The starting design is a nanobody (VHH) of 119 residues, aimed at a carrier domain-containing protein from Streptomycetaceae. Every structure here is predicted and every binding outcome is inferred from those predictions, with nothing measured.

Target sequence: MSPVQSILRSALTAKFEVPGSAIVPEASLESLGLDSLSLAELALILQEELGVKVEEHETAGSTTVGELSRVLLAKCATATAGAQ

Starting nanobody: QVKLQESGGGLVQPGGSLRLSCASSVPVFGINWMGWYRQAPGKQRELVAGITRGRFTDYADSVKGRFTISRDDAKNTVFLQMNSLTTEDTAVYYCNAFIREGRRGVDYWGQGTQVTVSS

Predicted starting complex, target first:
């Protein structure tokens, strides 16, 4: 598990009290119990932790852990290409 | 280059305690993720505990309630307090730091410190 994925997992477990066993790639953020306020908070936490911009649609309730992980990994790996 | 130096390993009896330290050559408040990983002989390296820049923590299920990770920004050091040790905790413990350098993420690793739990 990459450090980026570890950071995402840490935010979900520590801030949002998601059981670690529930954090699987197929799980949607809403299925983990995150409501609209929590989704907005998650986006802000990830922006602060990783120093990347996280768009509102990237942390939608239907977004899965796997999809969010891929987005964050891409932002960290290609930040030069994707940032201005 | 970032350098990580582990210390605090050693031989301890079951039920005992150890405190591992990982000193960083750069300010730890700027490090995005610091983690303790362990590798027992014949096994893969596994996460034990980690702490984010914002101080969110995560733990392996096998160590929850017994181990505590903490970060001291003044000492540029991350600690792992290990209590109620069992023989299953015997391994080499490695410190890891993940840092955004410019627009890339880079992993740095320490050399490891041996922890042996034996009667």
């Amino acid at each position: 598990m990459s450090p980026v994925q570890s950071i995402l997992r840490s935010a979900l477990t520590a801030k949002f009290e998601v059981p670690g066993s529930a954090i699987v790639p197929e799980a949607s953020l809403e299925s983990l119990g995150l409501d609209s306020l929590s989704l907005a908070e998650l986006a802000l936490i990830l922006q602060e932790e990783l120093g990347v911009k996280v768009e509102e649609h990237e942390t939608a309730g239907s977004t899965t852990v796997g999809e969010l992980s891929r987005v964050l990994l891409a932002k960290c790996a290609t930040a030069t290409a994707g940032a201005q | 280059q970032v350098k990580l130096q582990e210390s605090g390993g050693g031989l301890v009896q079951p039920g005992g305690s150890l405190r591992l330290s990982c000193a960083s050559s750069v300010p730890v408040f700027g490090i995005n993720w610091m983690g303790w990983y362990r590798q027992a002989p014949g096994k893969q390296r596994e996460l034990v505990a980690g702490i984010t820049r914002g101080r969110f923590t995560d733990y392996a299920d096998s160590v929850k309630g017994r181990f505590t990770i903490s970060r001291d920004d003044a000492k540029n050091t991350v600690f792992l307090q290990m209590n109620s040790l069992t023989t299953e905790d015997t391994a080499v413990y490695y410190c890891n730091a993940f840092i955004r350098e410019g627009r890339r993420g880079v992993d740095y690793w320490g050399q490891g410190t041996q922890v042996t739990v034996s009667s």

Numbering runs sequentially along each chain, not by an antibody scheme. All three CDRs meet the target. In CDR1, Trp33 lies against target Pro3, Ser6 and Ile7, while Asn32 hydrogen-bonds to the backbone of target Glu49. In CDR2, Thr52 and the backbones of Arg53 and Gly54 also bond to that glutamate. Binder Phe56 covers target Ser10, Ala14, Lys15 and Ile45, and binder Asp58 forms a salt bridge with target Arg9. From CDR3, Phe98 and Asp107 meet the target's N-terminal helix, and Arg100 reaches target Leu50 and Cys76.

## Mutant 1: positions 33, 98 and 105

Trp33→Glu, Phe98→Ser and Gly105→Ser together are expected to reduce affinity sharply. The mutant has no reliable docked structure. Binder Trp33 and Phe98 had covered target Pro3, Val4 and Ile7 between them, whereas Gly105 only grazed target Cys76. Putting polar side chains against that greasy patch is a plausible cause, though the three mutations cannot be separated.

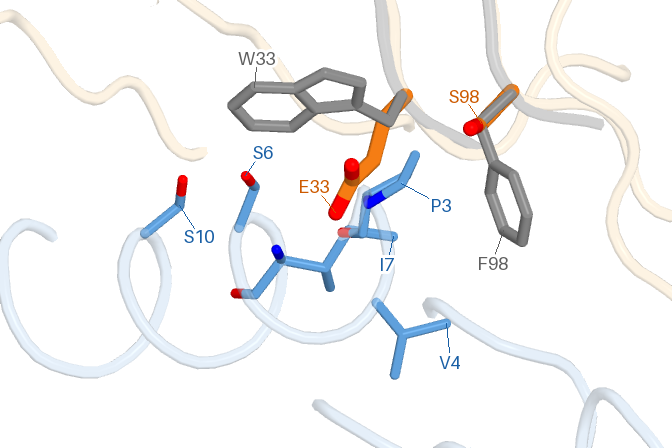
Trp33→Glu and Phe98→Ser laid onto the earlier pose near target Pro3, Val4 and Ile7, with old side chains gray, new ones orange and target residues blue. Each close-up shows one of several predicted models, with close polar atoms joined by dashes; some don't hold up in repeat predictions, and the text doesn't count them.

## Mutant 2: position 100

Arg100→Asn is expected to enhance affinity, and it becomes the best design so far. Like the arginine, this CDR3 asparagine bonds to the backbone of target Leu50 and rests on target Cys76, so the contacts do not explain the gain. Perhaps a shorter side chain makes the same bond while giving up less flexibility.

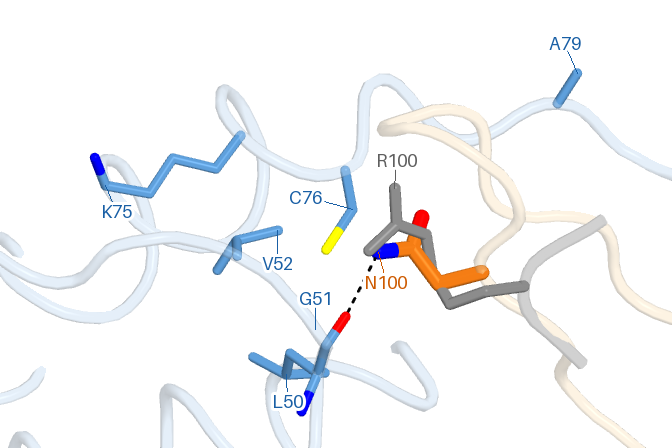
Arg100→Asn beside target Leu50, Gly51 and Cys76.

## Mutant 3: position 32

With Asn32→Trp, expected affinity drops steeply. No dependable binding pose emerges. The CDR1 asparagine had hydrogen-bonded to the backbone of target Glu49, and a bulky indole probably cannot reproduce the geometry of that small amide.

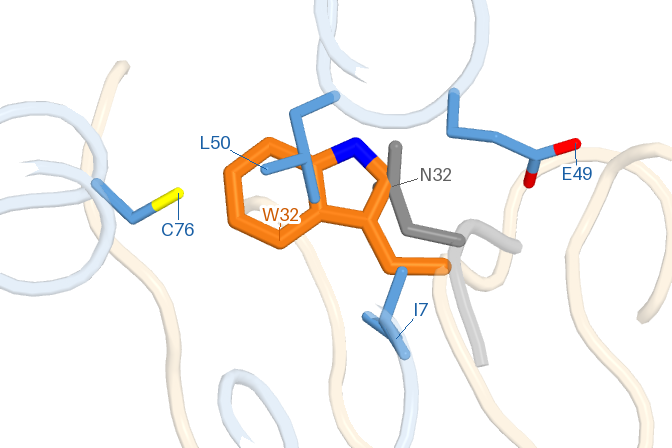
Asn32→Trp near target Ile7, Glu49 and Leu50.

## Mutant 4: positions 98, 103 and 108

A large loss of affinity is expected from Phe98→Leu, Arg103→Ala and Tyr108→Arg, all in CDR3. The complex can no longer be modelled with confidence. Binder Arg103 had only skimmed target residues 75 to 77, and Tyr108 had no consistent contact. That makes the lost Phe98 ring, which sat on target Pro3 and Val4, the leading suspect, although the other two could affect loop shape.

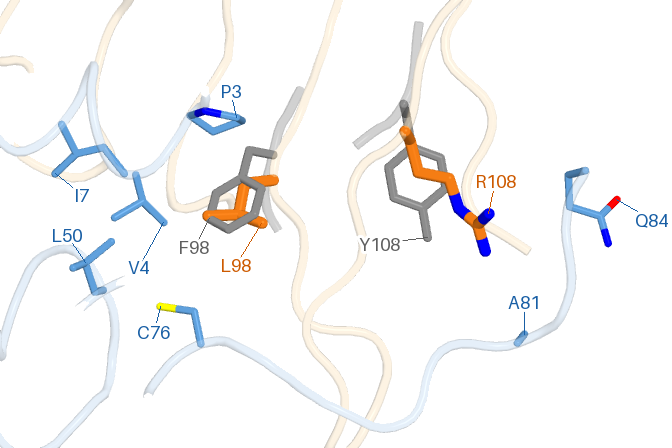
Phe98→Leu and Tyr108→Arg, with target Pro3, Val4, Ile7 and Ala81.

## Mutant 5: positions 33, 98 and 107

Combining Trp33→Phe, Phe98→Leu and Asp107→Glu is expected to weaken binding greatly. Binder Phe33 keeps the tryptophan's contacts with target Pro3, Ser6 and Ile7. Binder Glu107 settles against target Pro3 and makes a backbone bond to target Ala79, and framework Tyr37 gains a bond to the backbone of target Met1.

However, binder Leu98 no longer reaches target Val4, and binder Asn100 comes off target Cys76. Thinner packing under CDR3 may outweigh the new hydrogen bonds.

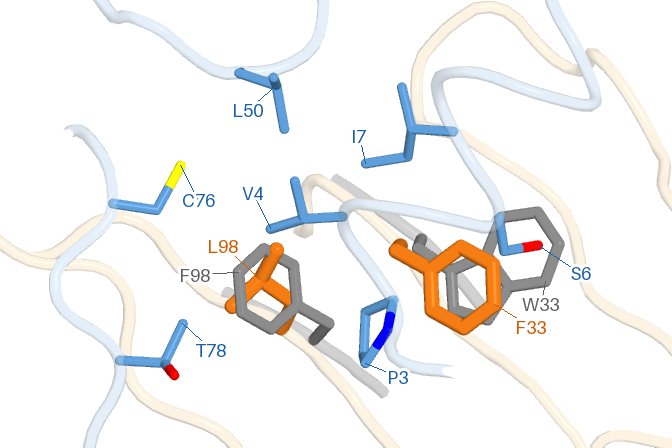
Trp33→Phe and Phe98→Leu by target Pro3, Val4, Ser6 and Ile7.

## Mutant 6: positions 32, 103 and 108

Asn32→Asp, Arg103→Ile and Tyr108→Leu are expected to cost a great deal of affinity. The prediction settles on no trustworthy pose. The two CDR3 residues had little or no target contact, so suspicion falls on position 32. Aspartate resembles asparagine in shape, but it normally cannot donate a hydrogen bond, and it brings negative charge close to target Glu49.

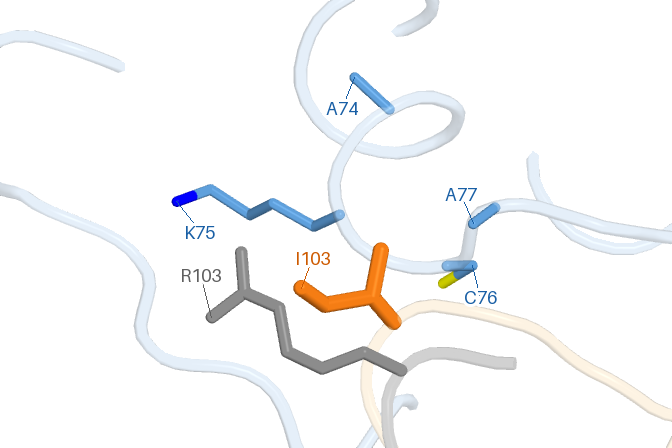
Arg103→Ile laid onto the earlier pose beside target Lys75, Cys76 and Ala77.

## Mutant 7: position 56

Phe56→Tyr leaves expected affinity essentially unchanged, so the best design so far keeps phenylalanine. Either CDR2 ring lies across target Ser10, Ala14, Lys15, Ile45 and Glu49. The added hydroxyl appears to be tolerated without finding a useful partner.

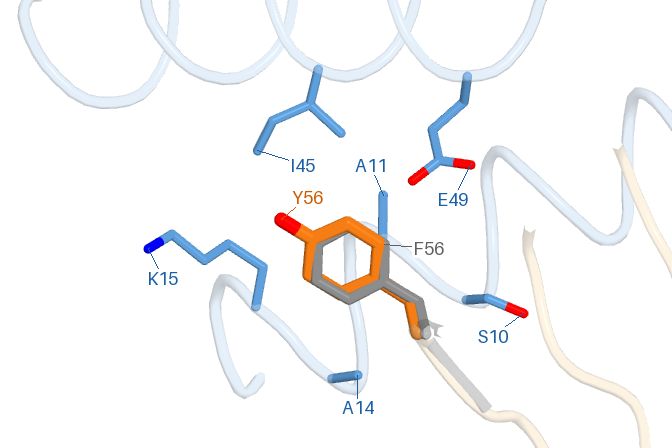
Phe56→Tyr against target Ser10, Ala14, Lys15, Ile45 and Glu49.

## Mutant 8: positions 33, 57 and 107

Trp33→Phe, Thr57→Leu and Asp107→Glu are expected to raise affinity, and all three join Asn100 in the best design so far. Binder Phe33 preserves the packing on target Pro3, Ser6 and Ile7, the longer Glu107 makes fuller contact with target Pro3, and Leu57 merely brushes the helix. Nearby, binder Tyr37 bonds to the backbone of target Met1, binder Phe98 reaches target Cys76, and binder Asp58 trades packing on target Ser10 for a bond to target Ser6.

Mutant 5 shares two of these mutations, which suggests that its Leu98 was the liability. The comparison is imperfect because position 57 also differs.

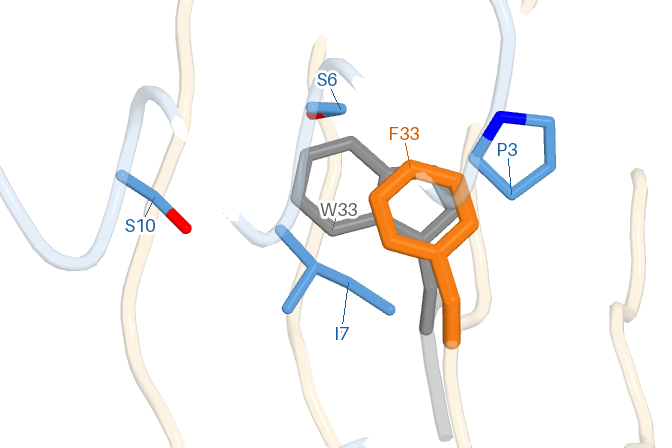
Trp33→Phe over target Pro3, Ser6 and Ile7.

## Mutant 9: positions 52, 58 and 100

Expected affinity falls heavily with Thr52→Glu, Asp58→Glu and Asn100→Phe. No convincing complex is predicted, and each mutation could be responsible. Binder Thr52 had touched target Ile7 and bonded to target Glu49, which another glutamate would likely repel. Lengthening binder Asp58 may upset its hold on target Ser6 and Arg9, and a phenylalanine side chain cannot replace the bond from binder Asn100 to the backbone of target Leu50.

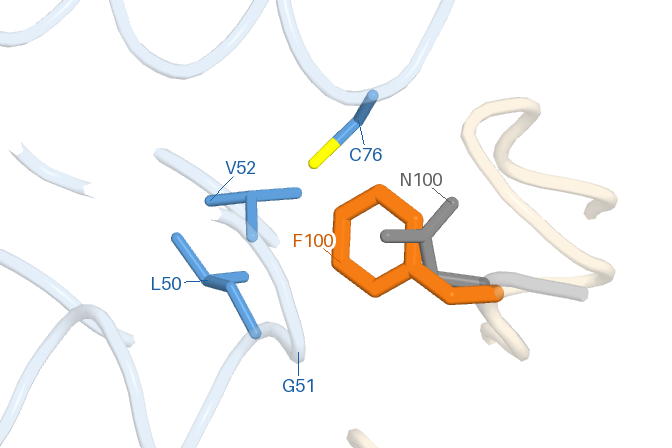
Asn100→Phe laid onto the earlier pose near target Leu50, Gly51 and Cys76.

## Mutant 10: positions 29, 53 and 98

Higher affinity is expected for Phe29→Ser, Arg53→Lys and Phe98→Trp, and the trio is carried forward as the best design so far. Binder position 29 has no regular target contact either way, and position 53 still bonds to target Glu49 through its backbone.

Binder Trp98 keeps target Pro3, Val4 and Cys76, adds Ile7 and Leu50, and hydrogen-bonds to target Thr78. Binder Asn100 also gains a bond to the backbone of target Gly51. The larger ring probably fills this hydrophobic site more completely, though it is not tested alone.

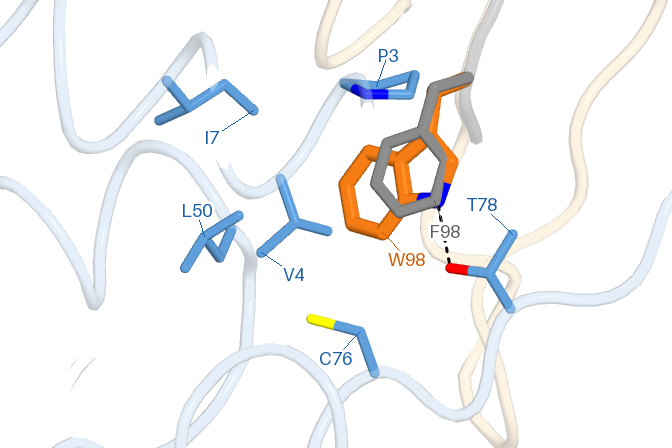
Phe98→Trp among target Pro3, Val4, Ile7, Leu50, Cys76 and Thr78.

## Mutant 11: position 32

Asn32→Gly alone is expected to reduce affinity drastically. The mutant cannot be placed on the target with confidence. Glycine removes the amide that bonded to the backbone of target Glu49 and may loosen CDR1. Since both a larger and a smaller residue fare badly here, asparagine's particular reach and bonding seem to matter.

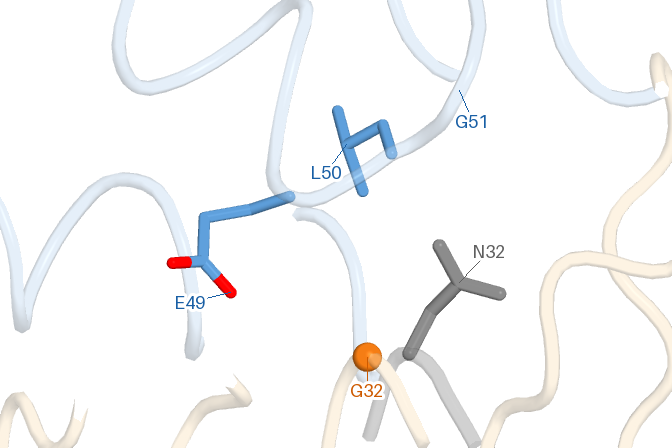
Asn32→Gly next to target Glu49, Leu50 and Gly51.

## Mutant 12: positions 56, 58 and 104

Phe56→Leu, Asp58→Tyr and Arg104→Pro bring a major drop in expected affinity. Binder Leu56 picks up target Ala11 but loses Ile45. Binder Tyr58 touches target Met1 and Arg9, giving up both the salt bridge and the bond to target Ser6. In CDR3, Pro104 contacts target Thr80 instead of Ala77, and Asn100 loses its bond to target Gly51. The new packing seems a poor exchange for the lost polar contacts.

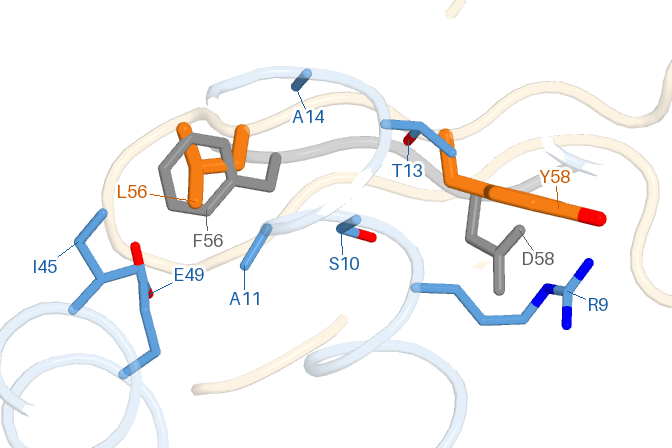
Phe56→Leu and Asp58→Tyr near target Arg9, Ser10, Ala14 and Ile45.

## Mutant 13: positions 33, 54 and 104

Much weaker binding is expected after Phe33→Leu, Gly54→Ser and Arg104→Ser. Binder Ser54 adds a hydrogen bond to target Glu49, and binder Phe56 regains target Lys15, but losses are widespread. Binder Leu33 misses target Ser6, and Ser104 leaves target Ala77. Binder Tyr37, Thr52 and Asp58 also let go of target Met1, Ile7 and Ser6, respectively. One reading is that an aromatic ring at 33 helps seat this whole helix, though the other mutations may contribute.

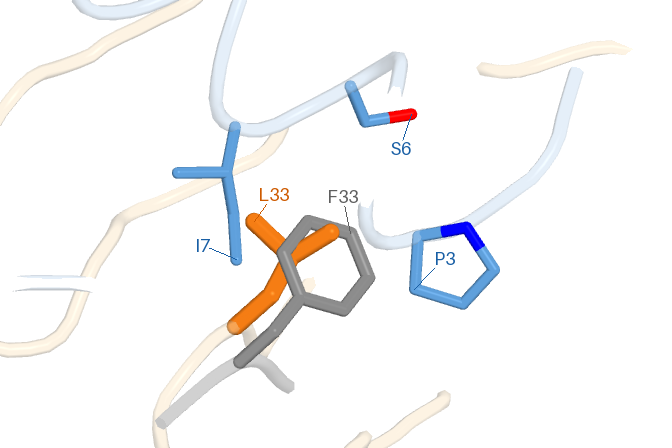
Phe33→Leu beside target Pro3, Ser6 and Ile7.

## Mutant 14: position 58

On its own, Asp58→Thr is expected to reduce affinity. The neutral CDR2 threonine only grazes target Arg9 and Ser10, losing the salt bridge and the bond to target Ser6. Renewed contact between binder Phe56 and target Lys15 does not compensate. This is the cleanest evidence that a short acidic side chain suits this spot.

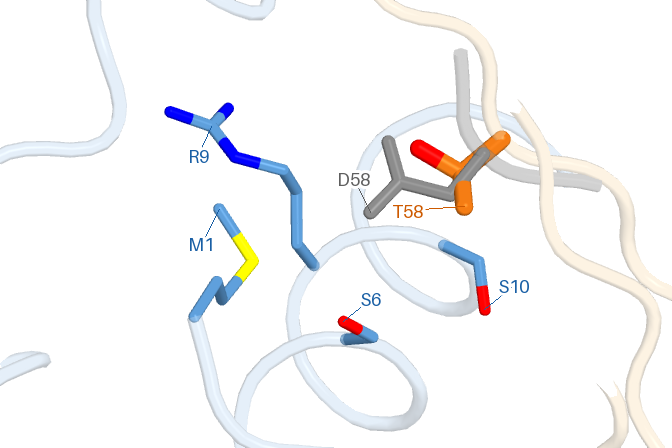
Asp58→Thr near target Ser6, Arg9 and Ser10.

## Mutant 15: positions 100, 105 and 106

Asn100→Arg, Gly105→Val and Val106→Leu are expected to lower affinity severely. No credible pose remains. Restoring arginine undoes mutant 2 and replaces a residue now bonded to the backbones of target Leu50 and Gly51. Binder Gly105 had been making backbone bonds to target Cys76 and Ala79, a close approach that a branched valine may obstruct. Leu106 could also disturb the packing that Val106 made on target Ala81.

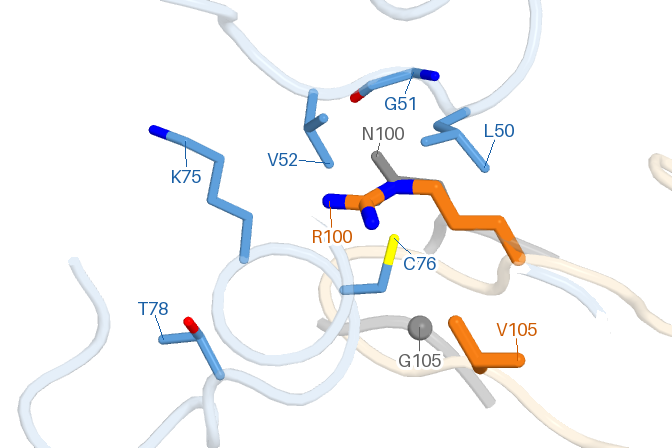
Asn100→Arg and Gly105→Val near target Leu50, Gly51, Cys76 and Thr78.

## Mutant 16: positions 98, 104 and 107

With Trp98→Leu, Arg104→Val and Glu107→Leu, a steep decline in affinity is expected. The docking becomes unreliable. Binder Trp98 had spanned the hydrophobic site, Arg104 had leaned on target Ala77, and Glu107 had packed on target Pro3 and Thr78 while bonding backbone to backbone with target Ala79 and Ala81. Every mutant with Leu98 fares badly, consistent with leucine being too small, but it always arrives with other mutations.

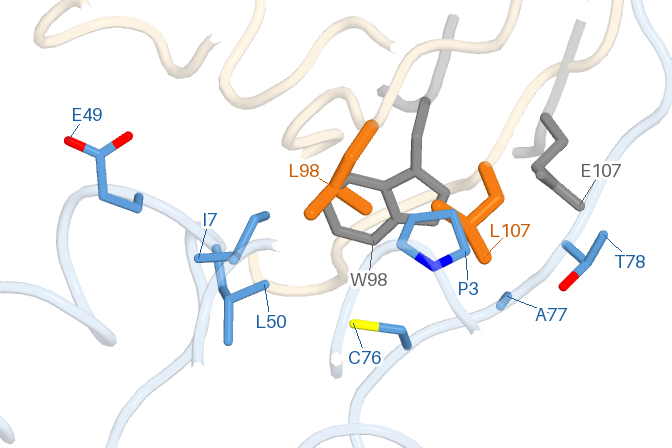
Trp98→Leu and Glu107→Leu around target Pro3, Ile7, Leu50, Cys76 and Thr78.

## The overall best design

Mutant 10 is the best overall, with a confidently modelled interface and far higher expected affinity than the start. It carries Phe29→Ser, Trp33→Phe, Arg53→Lys, Thr57→Leu, Phe98→Trp, Arg100→Asn and Asp107→Glu.

Final nanobody: QVKLQESGGGLVQPGGSLRLSCASSVPVSGINFMGWYRQAPGKQRELVAGITKGRFLDYADSVKGRFTISRDDAKNTVFLQMNSLTTEDTAVYYCNAWINEGRRGVEYWGQGTQVTVSS

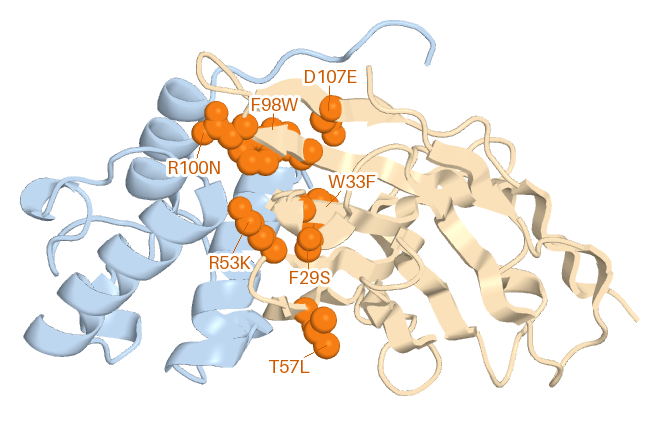
The final complex, with the target pale blue, the binder pale orange and side chains that differ from the start as orange spheres.

## What this target wants

The predictions favor aromatic cover for the hydrophobic surface formed by target Pro3, Val4, Ile7, Leu50 and Cys76, with tryptophan at binder position 98 and phenylalanine at 33. A further ring at 56, either phenylalanine or tyrosine, suits the patch around target Ala14 and Ile45.

Around that packing, they favor short polar side chains: binder Asn32 and Thr52 at target Glu49, binder Asn100 at the backbone of target Leu50 and Gly51, and binder Asp58 at target Ser6 and Arg9. CDR3 also lies along the target's C-terminal tail, where binder Gly105 and Glu107 make backbone bonds that look worth preserving.

The predictions argue against replacing Asn32 or removing the charge at 58. Less directly, because the evidence comes from combined mutations, they disfavor leucine or polar residues in place of the aromatic rings, acidic side chains facing target Glu49, and bulk at binder position 105.